# Mutating a nanobody against small ubiquitin-related modifier 2-like from Oleaceae

Target sequence: MAVNSNGKRPLEMPIDHPKIKLCIKTQDGDEVYYRVRRDRKIHSLLMAYCKEKNFEYEVMRFVYDGRRLDVKKTPDEIGMEDEDSIDAFTHGSGGGYLTMTLG

Starting nanobody, numbered sequentially along the chain: QVQLVESGGGLVQAGGSLRLSCAASGFTFSNSNVYWYRQAPGKEREWVAAISAEGGRTRYADSVKGRFTISRDNAKNTVYLQMNSLKPEDTAVYYCNVLSHLTEDVAADYWGQGTQVTVSA

This is the structural model for those sequences.
Amino acid sequence: MAVNSNGKRPLEMPIDHPKIKLCIKTQDGDEVYYRVRRDRKIHSLLMAYCKEKNFEYEVMRFVYDGRRLDVKKTPDEIGMEDEDSIDAFTHGSGGGYLTMTLG
Amino acid sequence: QVQLVESGGGLVQAGGSLRLSCAASGFTFSNSNVYWYRQAPGKEREWVAAISAEGGRTRYADSVKGRFTISRDNAKNTVYLQMNSLKPEDTAVYYCNVLSHLTEDVAADYWGQGTQVTVSA
């Protein structure tokens, strides 16, 4: 039931696209997992995250593997693996957290 | 801040009943299908039950059919799992899960921290 509920539209065949599970670690300590297509620009995940959290995208910074994400690349182009994490924090608008990266 | 909080777990004798609750904060269940999963020590997490956004469609794993009932109260932003005729095999941490489709390409996978259910012989 839960596995197959979204693939059956009249007259359309569903296309099975590769997906991975990525975690976004929010400044407030919350962690949210997303299932995303490996062949779509990471920007789409980041926009969806901001909309869900009611954050303004333009003031956010996203860090992966110690470096700011290139939002125009796909997870495959970045080299992301299943279960990888992205750190998210606000820059200058929310009074926010200081995030310490140990590296 | 999206949170799912499970409650209602505990220790119960075989044949007994428990009712689990999953309360959401920071978002509203009314547009999302909701799932219960469970994980016994040393085993992979397994699906138990699902309920549609409107509450009219429910599905159950074969191992719990006829014993467990999932329901929702959208006014209270809460989903329930009524567990009857419990068996020692039902011992696990029970998790509430929402897979929220944010776009065609992105789904948020929200999980609670879980509530322990222990069924003694």

Every structure and binding effect described here was predicted by computation, not measured.

## E54S and A107S

The first mutant combined E54S in the binder's CDR2 with A107S in CDR3. E54 had no steady contact, while A107 made a backbone-to-backbone hydrogen bond with target R35.

It ranked about level with the starting design, which remained the running best. S54 found no partner, and S107 kept the hydrogen bond, presumably because alanine and serine offer the same backbone atoms.

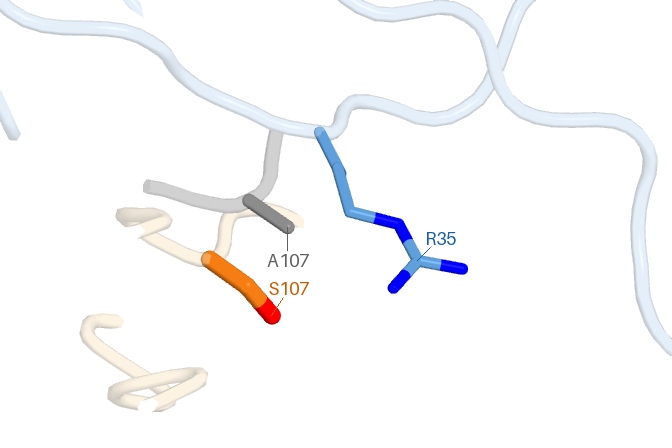
A107S beside target R35, with the old binder laid onto the new pose, the old side chain gray, the new one orange and target residues blue. Here and below, any dashes link polar atoms that lie close in one sampled model; the text counts only contacts that most of the models share.

## Y35R, R57K and L99F

Next came one mutation in each CDR: Y35R, R57K and L99F. Of the original residues, only L99 had a steady contact, resting against target R35.

This mutant ranked far lower than the running best and could not be placed reliably on the target. Added positive charge near an arginine-bearing surface might have hurt, as might the bulkier phenylalanine, but there were no contacts to settle the question.

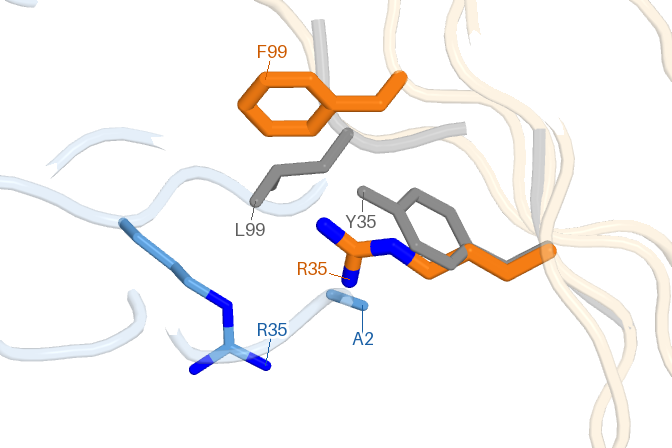
Y35R and L99F laid onto the earlier pose, with target A2 and R35.

## N33D and S100E

N33D in CDR1 and S100E in CDR3 introduced two acids. Neither original residue had touched the target consistently.

The pair was computed to be strongly favorable, and this mutant became the running best. The pose shifted, D33 settled against target L11, and binder D109 now packed against target R35. Extra negative charge may have suited the target's many basic residues. Yet E100 lay near target E52, a like charge, so the contacts did not fully explain the gain, and neither mutation could claim it alone.

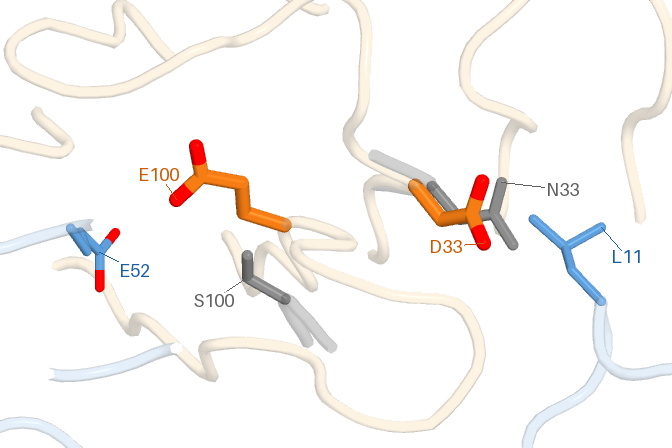
N33D and S100E with target L11 and E52, the old binder laid onto the new pose.

## I51K, E54S and A107S

On that new background, E54S and A107S returned, joined by I51K in CDR2. I51 only grazed target L11, E54 had no steady partner, and A107 bonded to the backbone of target R35.

The mutant ranked plainly higher and took over as running best, carrying N33D and S100E with it. The mutated positions kept the same contacts, and the changes came elsewhere. Binder R59 gained a hydrogen bond to the backbone of target P10 and packed against L11, while binder D109 moved its salt bridge from target R35 to R9.

A better grip on the target's N-terminal loop was a likely reason. I51K was a tempting explanation, since the other two mutations had been neutral together, but that comparison used a different background.

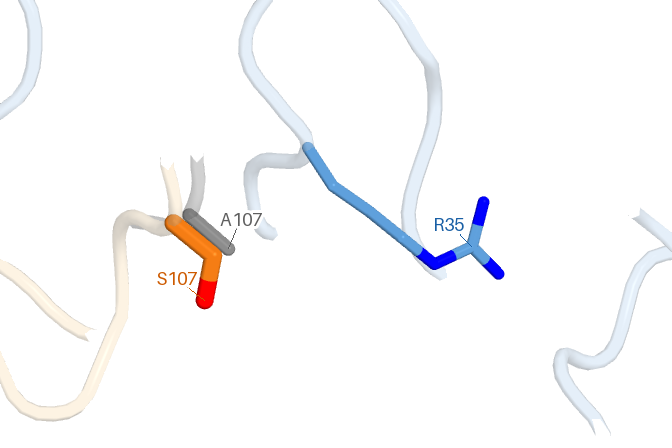
A107S beside target R35.

## G55L, R57I and D109E

G55L and R57I made CDR2 more hydrophobic, and D109E lengthened an acid in CDR3. G55 had no steady contact. R57 lay against target L11 and hydrogen-bonded to its backbone. D109 formed the salt bridge with target R9, and held Y33 through packing and a backbone bond.

Together they were computed to be strongly unfavorable. In a shifted pose, L55 reached target K8, and I57 touched L11 without the hydrogen bond. E109 paired with target K21 and R35 instead of R9, and binder Y35 left R9 and P10. The new salt bridges apparently did not make up for the disturbed hold on the loop.

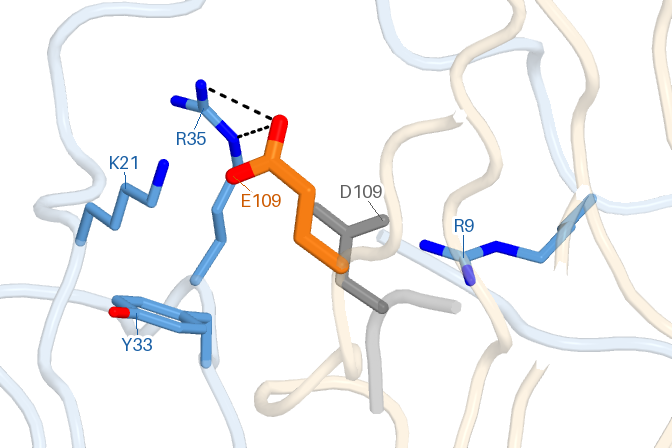
D109E with target R9, K21, Y33 and R35.

## E100W and D109N

E100W and D109N removed two negative charges from CDR3. E100 had been sitting near target E52, and D109 engaged target R9 and Y33.

The mutant ranked far below the running best, with no dependable pose. Asparagine resembles aspartate in shape but cannot form a salt bridge, which may have mattered at R9. The large tryptophan could also have been responsible.

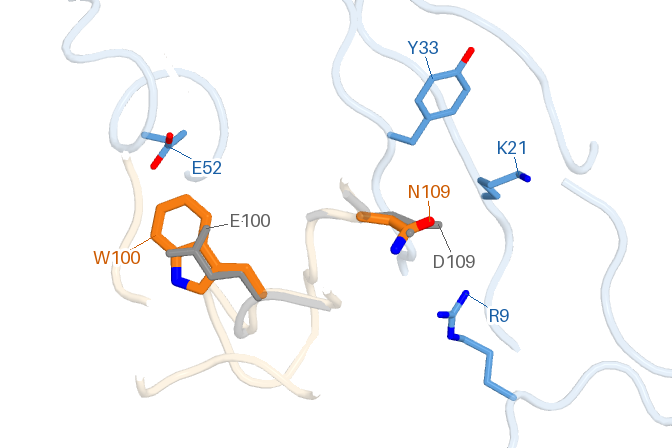
D109N and E100W with target R9, K21, Y33 and E52.

## R57Q and R59N

R57Q and R59N replaced two CDR2 arginines with shorter amides. Both arginines packed against target L11, and R59 against P10 too. R57 hydrogen-bonded to the backbone of L11, and R59 to that of P10.

This exchange was computed to be very unfavorable. Q57 had no steady contact, and N59 retained only the packing on P10. Arginine can lay its long stem against a nonpolar residue while its tip donates hydrogen bonds, and the amides probably lacked that reach.

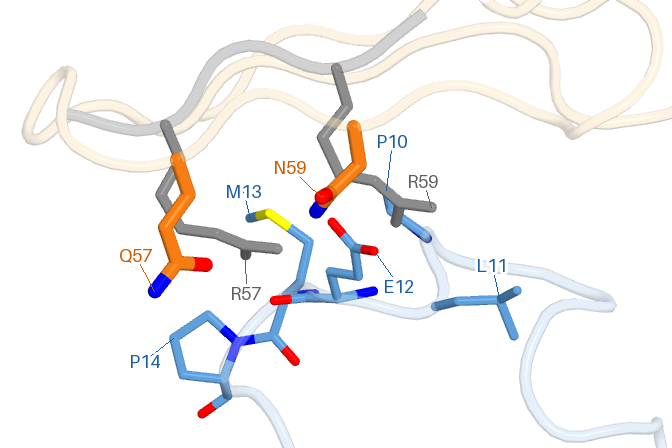
R59N and R57Q beside the target stretch from P10 to P14.

## S52T and L99I

S52T in CDR2 and L99I in CDR3 were chemically conservative. S52 brushed target L11, and L99 now rested on target R9.

The resulting design ranked much lower. The pose moved, T52 had no steady contact, and I99 lay against target R35. Binder D33, Y35 and Y37 lost their packing on target L11, R9 and A2, respectively, although binder D109 gained salt bridges with target K21 and R35. Both new residues branch close to the backbone, which may have fitted poorly beside the loop.

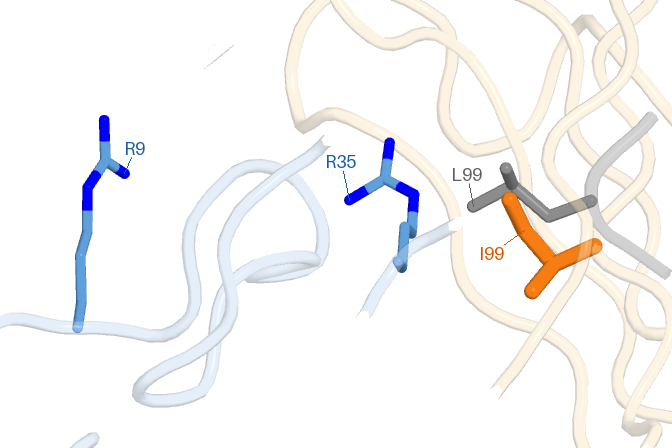
L99I with target R9 and R35.

## L102T, D105E and D109G

L102T, D105E and D109G all fell in CDR3. L102 packed against target Y34 on a strand and A48 on a helix. D105 formed salt bridges with target R37 and R40, plus a backbone bond with R37, while D109 held target R9 and Y33.

The combination was computed to be highly unfavorable, and no reliable pose emerged. It shrank a hydrophobic side chain, lengthened one acid and removed another, so any of three anchors might have suffered.

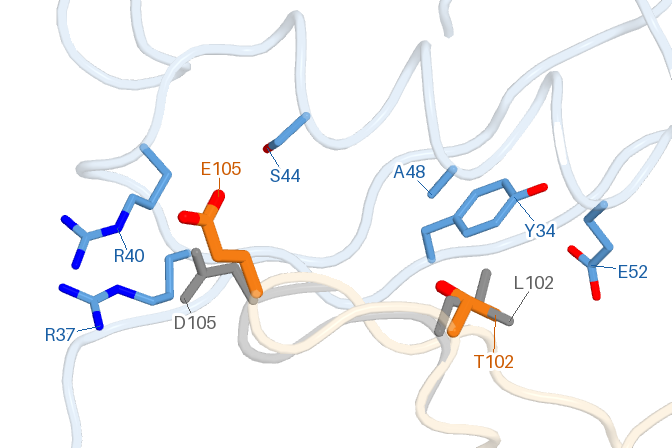
D105E and L102T laid onto the earlier pose, with target residues including Y34, R37, R40 and A48.

## Y35F and L99F

Y35F removed a hydroxyl from CDR1, and L99F put a ring into CDR3. Binder Y35 lay across target R9, P10 and L11, with L99 also touching R9.

The ranking came out far lower. F35 kept P10 and L11 but lost R9, and F99 packed on target R35 instead. The salt bridge from binder D109 to target R9 vanished, as did binder R59's bond to target P10. This suggested that several binder residues held R9 cooperatively, though either mutation could have upset them.

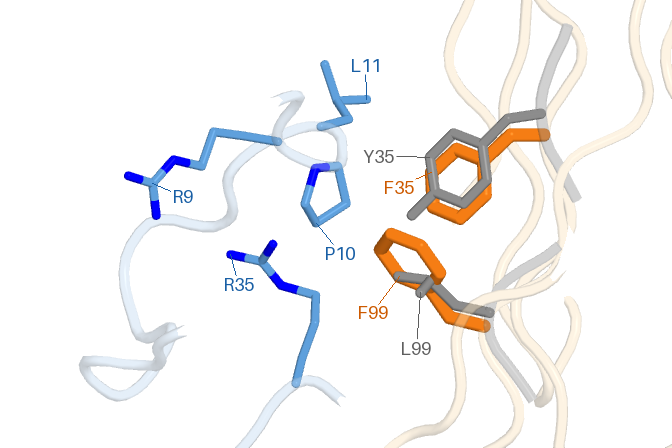
Y35F and L99F with target R9, P10, L11 and R35.

## L99R and T103Y

L99R and T103Y enlarged two CDR3 side chains. L99 had packed on target R9, whereas T103 hardly reached target A48.

This pair was computed to be strongly unfavorable. Y103 spread over target S44, M47, A48 and K51, and R99 formed a salt bridge with target D16 but sat near the like-charged R35. The pose shifted, and binder Y35 and Y37 lost their packing on target R9, P10 and A2. New helix contacts seemed a poor trade for those on the loop.

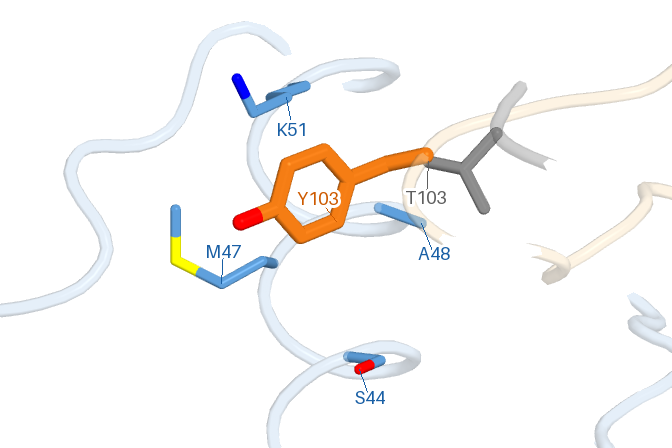
T103Y with target S44, M47, A48 and K51.

## Y35Q and D105Y

Y35Q took a ring out of CDR1, and D105Y added one to CDR3. Y35 had covered target R9 through L11, and D105 had paired with target R37 and R40.

Against the running best, it ranked far lower. Y105 kept the packing and backbone bond but, being uncharged, lost both salt bridges. In the altered pose, Q35 merely grazed target R35, and binder Y37 let go of target A2 and R9. Losses at both sites probably contributed.

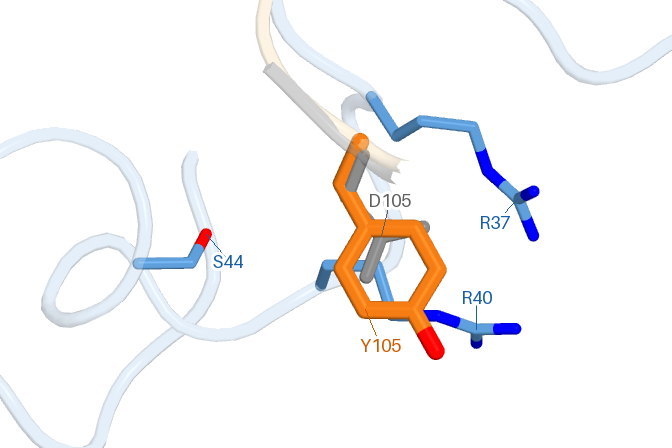
D105Y with target R37, R40 and S44.

## Y35Q, L99F and S107V

Here Y35Q and L99F were combined with S107V. Y35 and L99 both touched target R9, and S107 bonded to the backbone of target R35.

The set was computed to be very unfavorable. V107 preserved the backbone bond and reached target K19. However, the pose shifted, Q35 had no steady partner, and F99 again lay on target R35. Since binder D105 was unchanged this time, the result suggested that disrupting the N-terminal contacts could be costly even with that acid present.

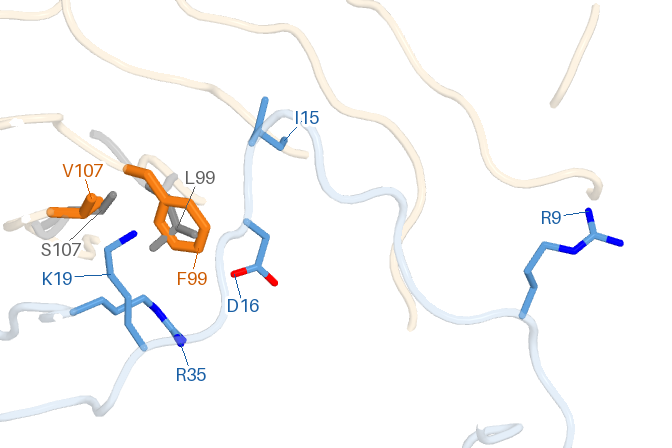
S107V and L99F with target R9, I15, D16, K19 and R35.

## T103W and V106F

T103W and V106F brought two aromatic rings into CDR3. T103 skimmed target A48, while V106 nestled among target Y34, V36, L45 and A48.

The mutant ranked much lower and lacked a trustworthy pose. The hydrophobic pocket between strand and helix may have been too small for phenylalanine, although the tryptophan's effect could not be separated.

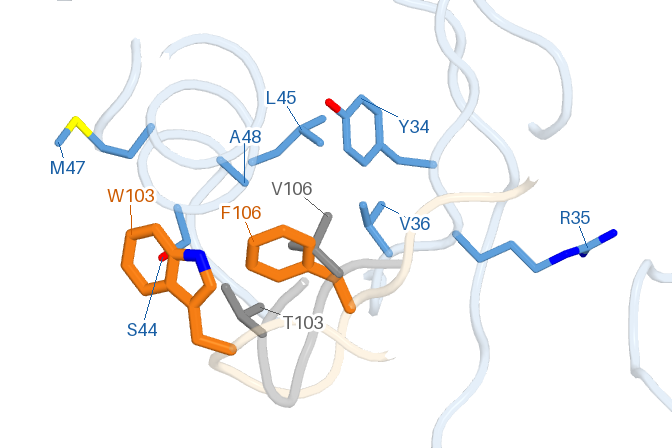
V106F and T103W with target residues including Y34, V36, L45 and A48.

## Y35G, S52G and L102F

Y35G and S52G removed two side chains, and L102F enlarged a third. Y35 had packed on target R9 through L11, S52 lightly touched L11, and L102 met target Y34 and A48.

These changes were computed to be highly unfavorable, leaving the pose uncertain. Glycine could not supply tyrosine's broad surface, and phenylalanine may have fitted the leucine's site poorly, but no contacts were available to confirm either idea.

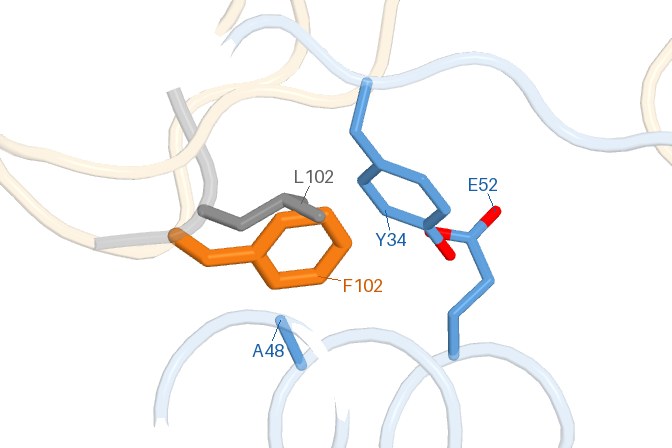
L102F with target Y34, A48 and E52.

## S52A, R57M and L102A

S52A and R57M removed polar groups from CDR2, while L102A shortened a CDR3 side chain. S52 grazed target L11, R57 packed on it and bonded to its backbone, and L102 lay against target Y34 and A48.

This mutant ranked far below the running best. A52 and M57 both packed on L11, but the hydrogen bond was gone, and A102 scarcely reached A48. As the pose shifted, binder Y35 moved from target R9 and P10 to E12. Nonpolar contact with L11 apparently could not offset these losses.

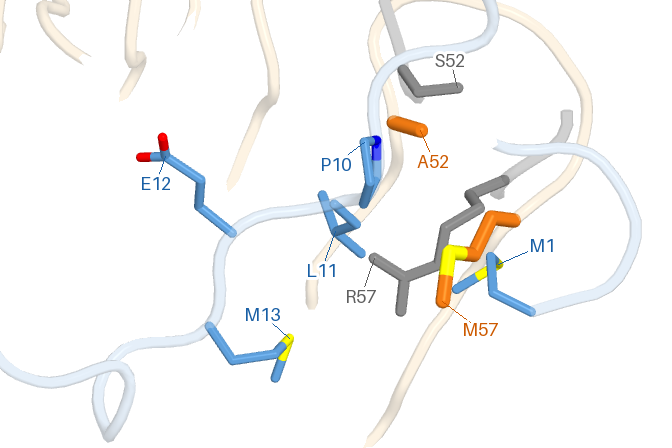
R57M and S52A with target M1 and P10 through M13.

## What the target wants from a binder

The best design overall carried N33D, I51K, E54S, S100E and A107S. It ranked far higher than the start, and its interface was predicted with confidence.

Final sequence: QVQLVESGGGLVQAGGSLRLSCAASGFTFSNSDVYWYRQAPGKEREWVAAKSASGGRTRYADSVKGRFTISRDNAKNTVYLQMNSLKPEDTAVYYCNVLEHLTEDVSADYWGQGTQVTVSA

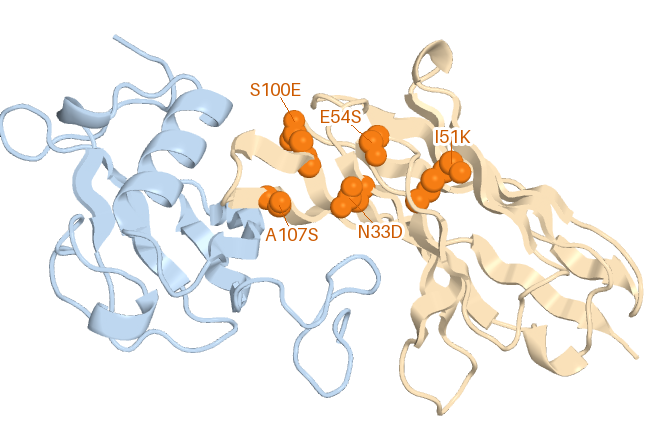
The final complex, with the target pale blue, the binder pale orange and side chains differing from the start as orange spheres.

The predictions favored a binder that held two regions at once, though mutations always came in groups, so each position's preference remained an inference. Along the target's strand and helix, they favored medium-sized hydrophobic side chains at binder L102 and V106, and aspartate at binder 105 facing target R37 and R40. Binder 107 and 109 paired with the strand through their backbones, and alanine or serine served at 107.

At the target's N-terminal loop, they favored binder Y35, L99 and D109 around target R9, supported by hydrogen bonds from binder Y37 and N97. Target P10 and L11 suited the long, hydrogen-bonding side chains of binder R57 and R59, with binder D33 also against L11.

The changes to avoid, by these predictions, were removing the salt-bridging acids, resizing the hydrophobic anchors, replacing binder Y35 or the CDR2 arginines, and gaining contacts elsewhere at the expense of the N-terminal loop.